Interface mutations in a nanobody designed against a thiamine-binding protein domain

The target was a thiamine-binding protein domain-containing protein, represented by this sequence: MNVVAEISIVPLGTGSPGVGRYVAACVGVLARRGIKHEVTPMGTVVEGNLDDILQAVREMHEVPFGAGAQRVVTTVHIDDRRDKQLTMEGKVRSVQERLGG

The binder was a nanobody (VHH) with this starting sequence: QLQLVESGGGLVQAGGSLRLSCTASGSTSSMGWFRQGPGKEREFVAVIIVKNGSTYYVDSVKGRFTISRDNAKNTLYLQMNSLKSEDTAVYYCAAVEASGGSKYSYWGKGTRVTVSS

Modelled complex:
Amino acid sequence: MNVVAEISIVPLGTGSPGVGRYVAACVGVLARRGIKHEVTPMGTVVEGNLDDILQAVREMHEVPFGAGAQRVVTTVHIDDRRDKQLTMEGKVRSVQERLGG
Amino acid sequence: QLQLVESGGGLVQAGGSLRLSCTASGSTSSMGWFRQGPGKEREFVAVIIVKNGSTYYVDSVKGRFTISRDNAKNTLYLQMNSLKSEDTAVYYCAAVEASGGSKYSYWGKGTRVTVSS
Repeated sequence: MNVVAEISIVPLGTGSPGVGRYVAACVGVLARRGIKHEVTPMGTVVEGNLDDILQAVREMHEVPFGAGAQRVVTTVHIDDRRDKQLTMEGKVRSVQERLGG
Repeated sequence: QLQLVESGGGLVQAGGSLRLSCTASGSTSSMGWFRQGPGKEREFVAVIIVKNGSTYYVDSVKGRFTISRDNAKNTLYLQMNSLKSEDTAVYYCAAVEASGGSKYSYWGKGTRVTVSS
């Protein structure tokens, strides 16, 4: 069963306010691993097997260190529903239906 | 279930070009190319995300290879320019199934590319 999760990788103390290059490299990890994802203003939403997602998060967490960061805060919010199949598209559609469709 | 069929491999001189094709029999969320050179492990080459068209490449091919996809034909391409001897490999098409897929679970049989000096 797939989960839906949101991943946020925030490098700290880099001496620059720009984080776009770190985000792009982290999204590249998801793409290379074949993890279905969508970039949002506040993070990256993913859909897939939990173990695969957690392995990707581990690699994504390392990306900013390889690019010179010395501190990284990583947040993962996991929506794991065992009574039905969960998808990113389905979660958005459910909200839209409640708004009157 | 999802079937992937590659074509377009062959022998080419260094500096030359080849275009690989891969047709998928069903819907995918991403498609990519991997390659395995003689005595080496299989490595990632390039991927395209079907929903938004974003592409990602391994550093060694950036600026030389271009991945693209024809949605109507469900066909993935890899345009390989300025080929080098180290590009010699079996190239595999790989895909993540659109429904329920979370990693590359479907692979073609591969197409051989040989770059001669």

The site comprised a target helix bearing Val27, Gly28, Ala31, Arg32 and Arg33, the loop from Gly34 to Lys36, and the strand residues His37, Glu38, Glu47 and Gly48. Numbering ran sequentially along each chain and followed no antibody scheme. All structures and effects on binding were computed, and none was measured. Each trial introduced mutations into the best nanobody so far, termed the baseline, in or beside its complementarity-determining regions (CDRs).

1. Glycine 100 in CDR3, whose backbone hydrogen-bonded to target Asn2, was mutated to histidine. Predicted binding was essentially unchanged, and the baseline was retained. The histidine only grazed target Asn2 and Gln85, while binder Ile49 lost its packing against target Ala31 and His37, suggesting that the lost contacts contributed little.

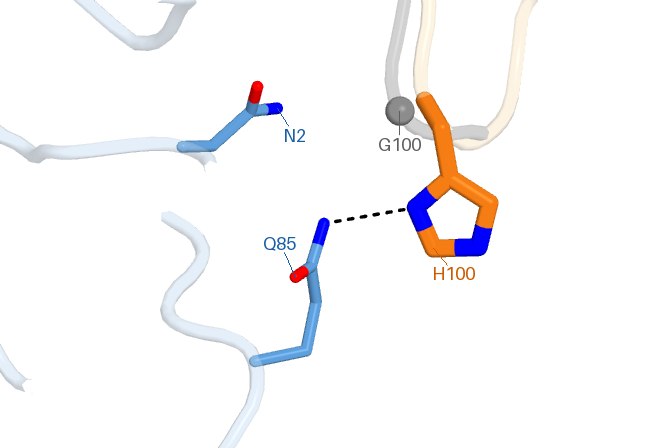
Glycine 100 to histidine near target Asn2 and Gln85, with the old residue in gray, the new one in orange and target residues in blue. Only one of the repeated predictions is pictured each time, with dashes for its possible hydrogen bonds; the text counts only contacts that most of the models share.

2. Serine 102 in CDR3, which lay against target Gly48, was mutated to arginine. Predicted affinity decreased, and the mutation was dropped. The arginine contacted target Asn2 and Gly48, and binder Lys103 gained a salt bridge to target Asp52. These added contacts did not explain the decline, although the position may have preferred a small side chain.

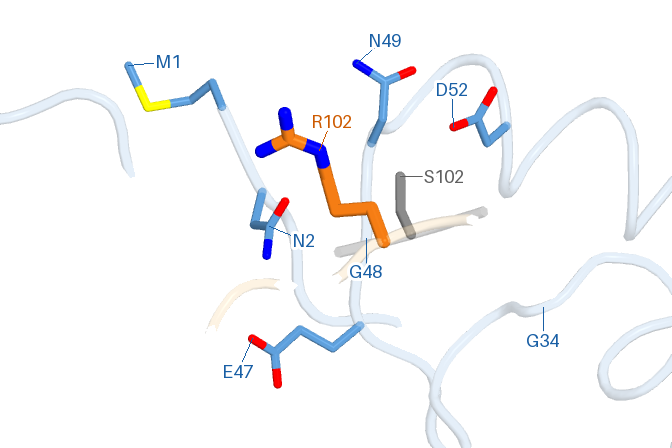
Serine 102 to arginine, with target residues including Asn2, Gly48 and Asp52.

3. Lysine 103 in CDR3, in marginal contact with target Arg33, Gly34 and Asp52, was mutated to tryptophan. This was predicted to impair binding severely and was discarded. The variant could not be placed reliably on the target. A bulky indole may have fitted this loop arrangement poorly compared with a flexible cation near an aspartate.

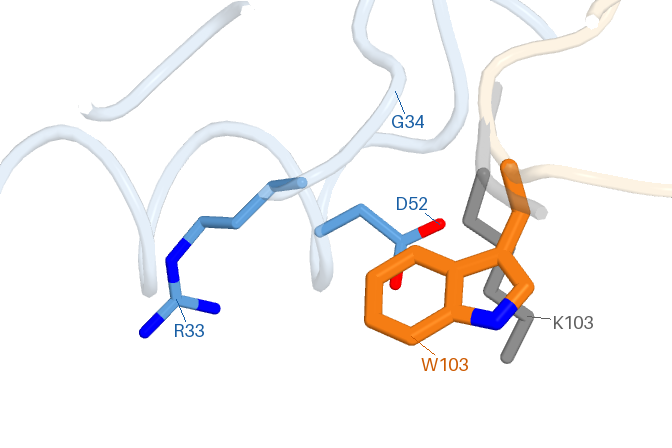
Lysine 103 to tryptophan beside target Arg33, Gly34 and Asp52.

4. Lysine 51 in CDR2, which formed a salt bridge with target Glu38, was mutated to arginine. Predicted binding was stronger, and the variant became the baseline. The arginine gave up the salt bridge and merely brushed target His37, against which binder Ile49 no longer packed. Binder Tyr104 gained contact with target Arg32, so the nanobody may have settled better against the helix, but the arginine's own contacts did not explain the gain.

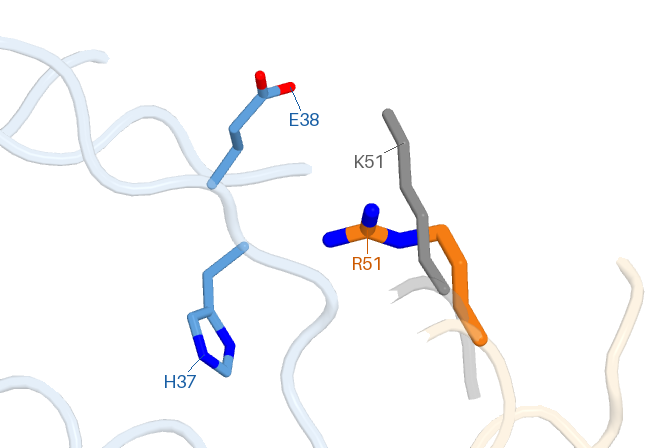
Lysine 51 to arginine near target His37 and Glu38.

5. Tyrosine 104 in CDR3 was mutated to valine. The tyrosine had hydrogen-bonded to the backbone of target Ala31 and covered target Arg32, Arg33 and Gly34. The variant was expected to be a far weaker binder and was rejected. No dependable binding geometry emerged, plausibly because a short, branched side chain could neither span the end of the helix nor donate a hydrogen bond.

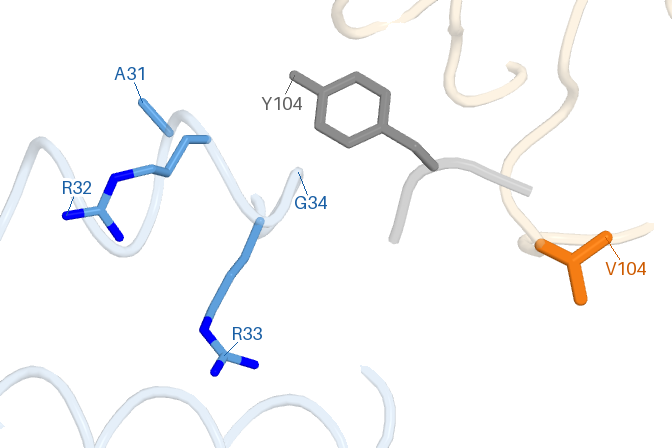
Tyrosine 104 to valine, overlaid on the baseline pose, with target Ala31 to Gly34.

6. Two CDR3 mutations were combined, valine 96 to histidine and serine 102 to tyrosine. The valine had rested on target Gly34; in this baseline, the serine had contacted target Gly48 and hydrogen-bonded to target Asp52 and the Asn49 backbone. Predicted affinity decreased sharply, and neither was kept. The modelled complex was too uncertain to interpret. Either larger ring could have crowded the interface.

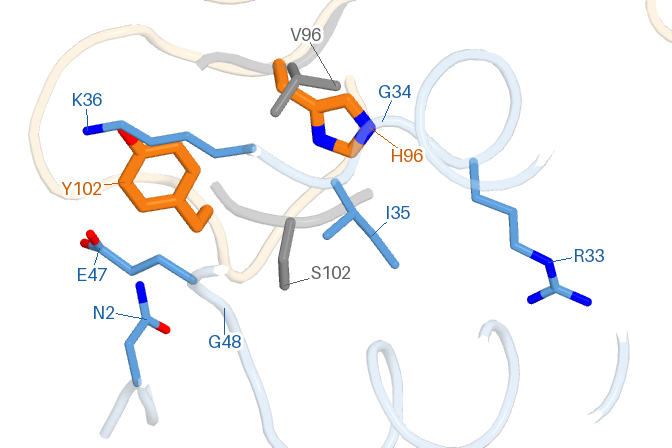
Valine 96 to histidine and serine 102 to tyrosine, overlaid on the baseline pose, near target Gly34, Lys36 and Gly48.

7. Serine 102 was mutated to threonine and tyrosine 104 to histidine. The serine had engaged target Gly48, Asn49 and Asp52, and the tyrosine target Ala31 to Gly34. The pair was predicted to diminish binding greatly and was set aside. No trustworthy pose was obtained. Histidine may have been too short to replace tyrosine, although the branching of threonine could also have contributed.

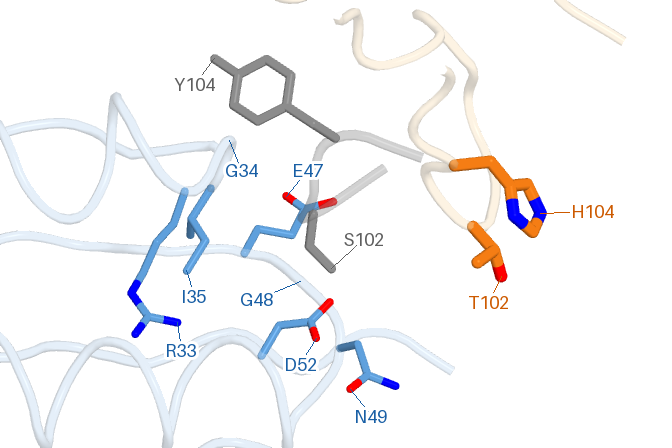
Serine 102 to threonine and tyrosine 104 to histidine, overlaid on the baseline pose, near target Arg33, Gly34, Gly48 and Asp52.

8. In CDR2, asparagine 52 was mutated to aspartate and threonine 55 to lysine. Neither had touched the target consistently. Predicted affinity stayed about level, leaving the baseline in place. The new residues likewise found no lasting partner, so their charges probably lay too far from the interface to matter.

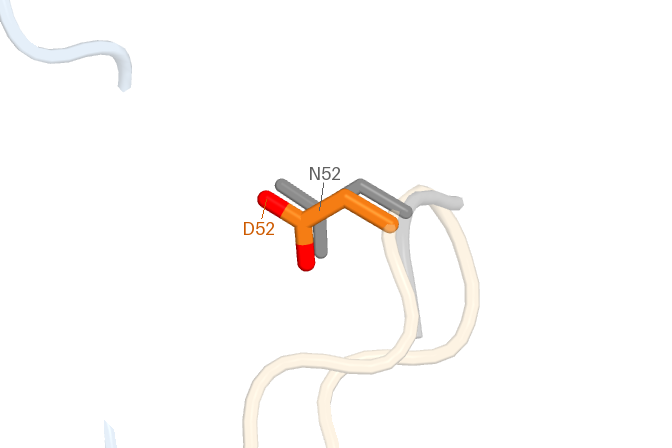
Asparagine 52 to aspartate, with no target residue close enough to be drawn.

9. Valine 96 was mutated to leucine and tyrosine 104 to glutamine. Both had contacted target Gly34, and the tyrosine also the adjoining helix. Predicted binding was much weaker, and the pair was rejected. The variant had no well-defined placement. Glutamine can donate hydrogen bonds but lacks a broad ring, a plausible deficit that could not be separated here from the effect of leucine.

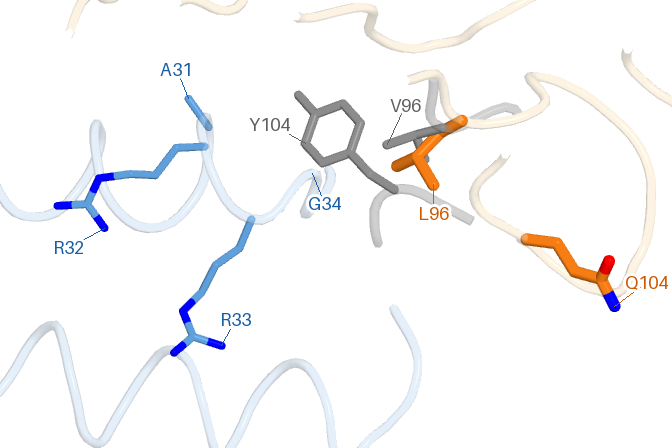
Valine 96 to leucine and tyrosine 104 to glutamine, overlaid on the baseline pose, with target Ala31 to Gly34.

10. Tyrosine 56, just after CDR2, was mutated to leucine, and glycine 100 to aspartate. The tyrosine had lain across target Val27, Gly28 and Ala31, and the glycine backbone had bonded to target Asn2. Predicted affinity fell steeply, so neither was retained. No reliable complex resulted. Small helix residues offer a flat surface that may have favored a ring, though replacing glycine could also have strained CDR3.

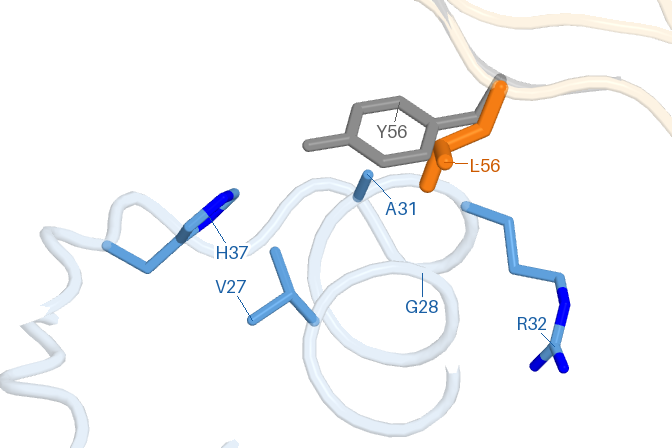
Tyrosine 56 to leucine, overlaid on the baseline pose, near target Val27, Gly28 and Ala31.

11. Serine 102 was mutated to aspartate and tyrosine 104 to phenylalanine. Their hydrogen-bond partners on the target had included Asp52 and the Ala31 backbone, respectively. The combination was predicted to impair binding heavily and was discarded. Its contacts could not be assigned with confidence. Repulsion from target Asp52, loss of the tyrosine hydroxyl, or both may have been responsible.

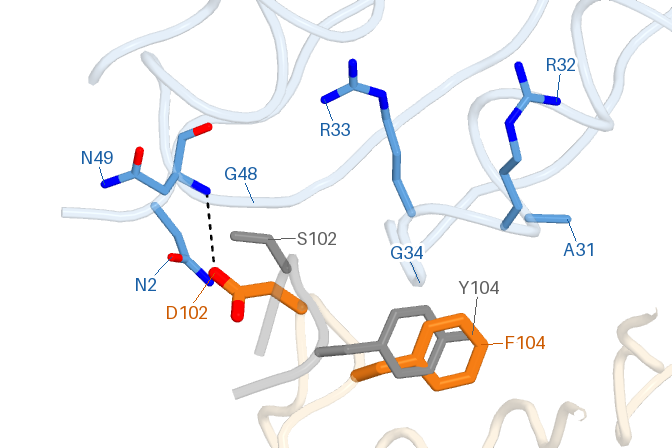
Serine 102 to aspartate and tyrosine 104 to phenylalanine near target Ala31 to Gly34, Gly48 and Asn49.

12. Serine 29 in CDR1 was mutated to tyrosine, and tyrosine 104 to tryptophan. The serine had made no persistent contact, whereas the tyrosine had engaged target Ala31 to Gly34. The pair was predicted to boost binding and entered the baseline. Binder Tyr29 lay against target Lys36 and hydrogen-bonded to the backbone and side chain of target His37. Binder Trp104 covered target Arg33 and Gly34 and bonded to the Arg32 backbone. Target Lys36 also gained packing from binder Val96 and backbone hydrogen bonds from binder Glu97 and Ala98, while binder Ile49, Gly100 and Ser102 released target Ala31, Asn2 and Gly48, respectively. This regrouping around the target loop probably helped, but neither mutation could be credited alone.

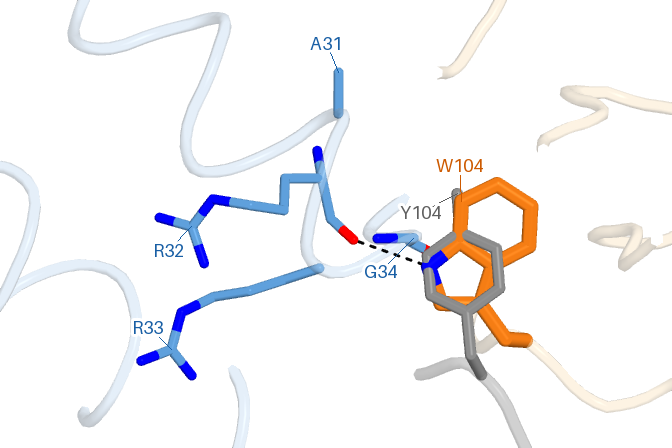
Tyrosine 104 to tryptophan beside target Ala31, Arg32, Arg33 and Gly34.

13. Glycine 101 in CDR3, whose backbone now hydrogen-bonded to target Lys36, was mutated to proline. Predicted affinity increased, and the proline was carried forward. It lost the hydrogen bond and only skimmed that lysine, so contacts did not account for the gain. Proline restricts backbone rotation and may have held the loop in a suitable shape.

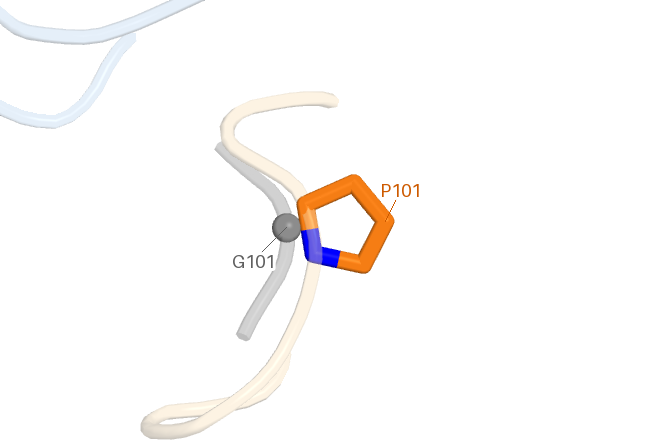
Glycine 101 to proline, with no target residue near enough to be shown.

14. Valine 96, seated against target Gly34 and Lys36, was mutated to leucine. The variant was expected to be a weaker binder, and valine was retained. Leucine kept only the contact with target Gly34, and binder Tyr29 lost its hydrogen bond to the side chain of target His37. The longer residue probably disturbed a close fit that also positioned this tyrosine.

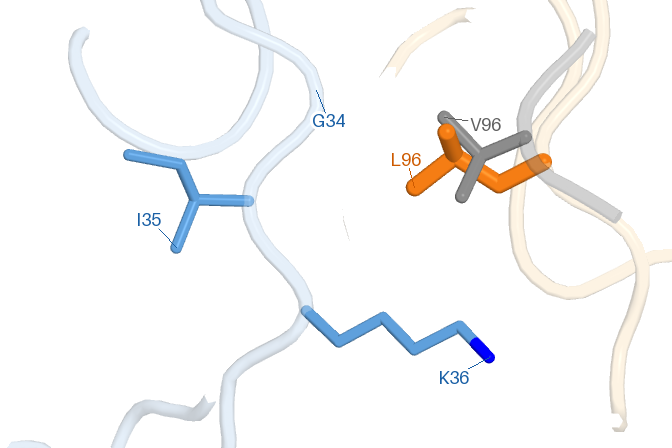
Valine 96 to leucine beside target Gly34, Ile35 and Lys36.

15. In CDR3, alanine 98 was mutated to glutamine and serine 102 to tyrosine. The alanine backbone had bonded to target Lys36, while the serine had nestled against target Lys36 and Glu47 and bonded to both backbones. Predicted binding was weaker, and the baseline stood. Glutamine preserved the backbone bond. Tyrosine touched target Asn2, Lys36, Glu47 and Gly48 without the serine's hydrogen bonds, and binder Lys103 lost its backbone bond to target Gly34. Bulk at position 102 was the likelier cause, consistent with trial 2, although it was not isolated.

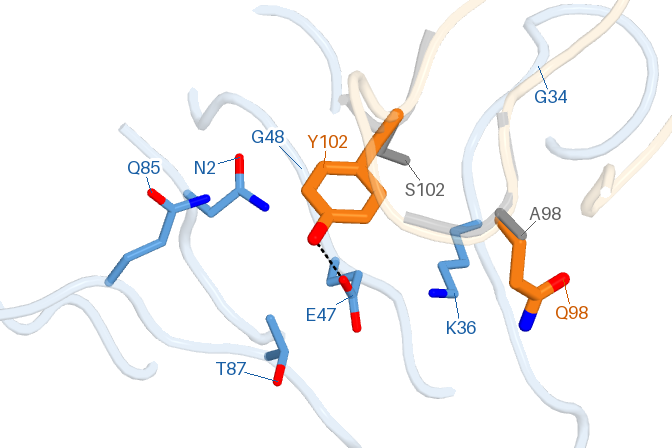
Alanine 98 to glutamine and serine 102 to tyrosine near target Asn2, Lys36, Glu47 and Gly48.

16. Lysine 103, joined to target Gly34 by a hydrogen bond between backbones, was mutated to tyrosine. Predicted affinity scarcely moved, and lysine was kept. The bond persisted, presumably because it needed no particular side chain. The contrast with tryptophan in trial 3 may have reflected the smaller ring or the rearranged CDR3 contacts.

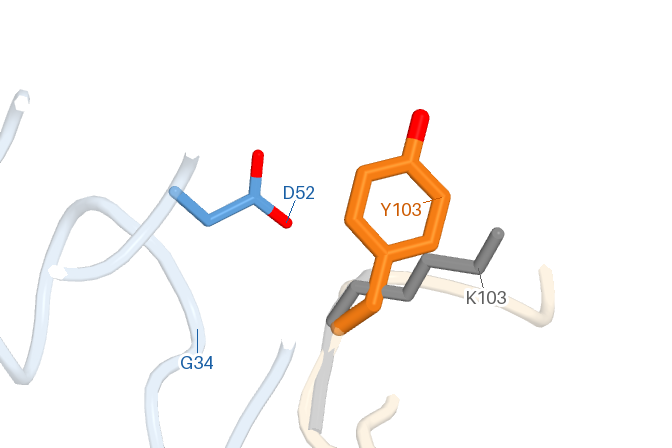
Lysine 103 to tyrosine near target Gly34 and Asp52.

17. In CDR3, glutamate 97 was mutated to tryptophan and serine 99 to arginine. The glutamate backbone had bonded to target Lys36, which the serine had touched only lightly. No appreciable change in binding was predicted, and neither was adopted. Both contacts survived large changes in size and charge, suggesting that these side chains pointed away from the target.

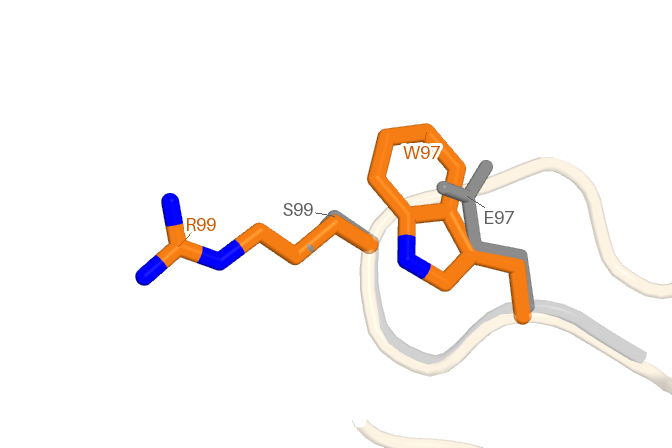
Glutamate 97 to tryptophan and serine 99 to arginine, with no target residue close enough to appear.

18. Tryptophan 104, which bonded to the backbone of target Arg32 and covered target Arg33 and Gly34, was mutated to threonine. This was predicted to diminish binding drastically and was rejected. No credible bound arrangement was found. As with valine in trial 5, a small residue probably lacked the reach and surface to engage the end of the helix.

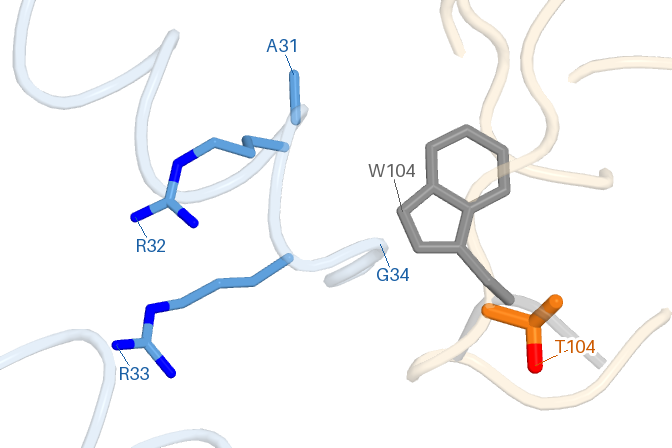
Tryptophan 104 to threonine beside target Ala31 to Gly34.

19. Arginine 51, by now in only glancing contact with target Glu38, was mutated to histidine. Predicted binding was comparable, and arginine remained. Histidine made no sustained contact, suggesting that this position was peripheral in the current baseline.

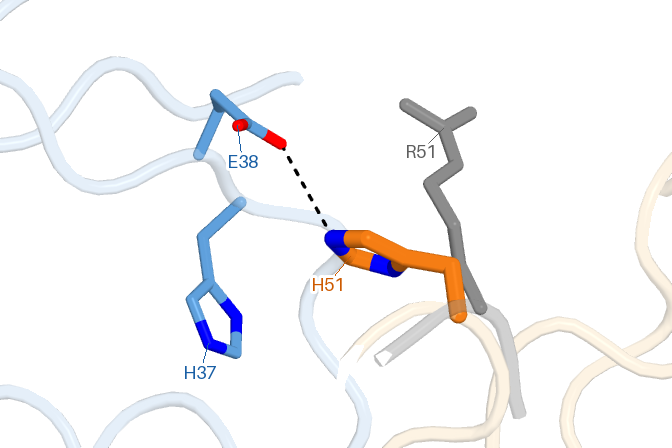
Arginine 51 to histidine near target His37 and Glu38.

The best design overall was the baseline established in trial 13: QLQLVESGGGLVQAGGSLRLSCTASGSTYSMGWFRQGPGKEREFVAVIIVRNGSTYYVDSVKGRFTISRDNAKNTLYLQMNSLKSEDTAVYYCAAVEASGPSKWSYWGKGTRVTVSS

It carried serine 29 to tyrosine, lysine 51 to arginine, glycine 101 to proline and tyrosine 104 to tryptophan. Its interface was modelled with confidence, and it was expected to be a far stronger binder than the starting nanobody.

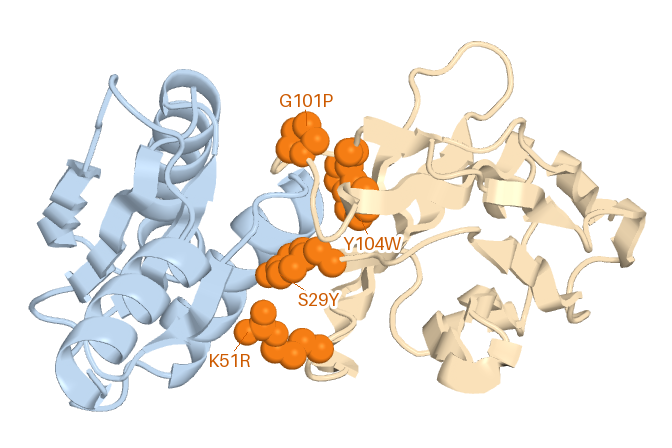
The whole final complex, with the target in pale blue, the binder in pale orange and side chains that differ from the start as orange spheres.

Taken together, the predictions favored a binder that covered the target helix and enclosed the following loop. Binder position 104 called for a large aromatic residue able to donate a hydrogen bond, either tryptophan or tyrosine. Along the helix, binder Tyr56 lay on target Val27, Gly28 and Ala31, supported by framework Phe44 and Val47, which were never varied. At the loop, the preferred design placed binder Tyr29 against target Lys36 and His37, a compact valine at 96, a small hydrogen-bonding serine at 102 and a proline at 101. The evidence for both Tyr29 and Tyr56 came from paired mutations.

Binder positions 97, 98, 100 and 103 engaged the target through their backbones, and the substitutions tried at 52, 55, 97 and 99 made little predicted difference. The predictions argued against small residues at 104, bulk at 102 and a longer side chain at 96, and, in the starting context, against tryptophan at 103.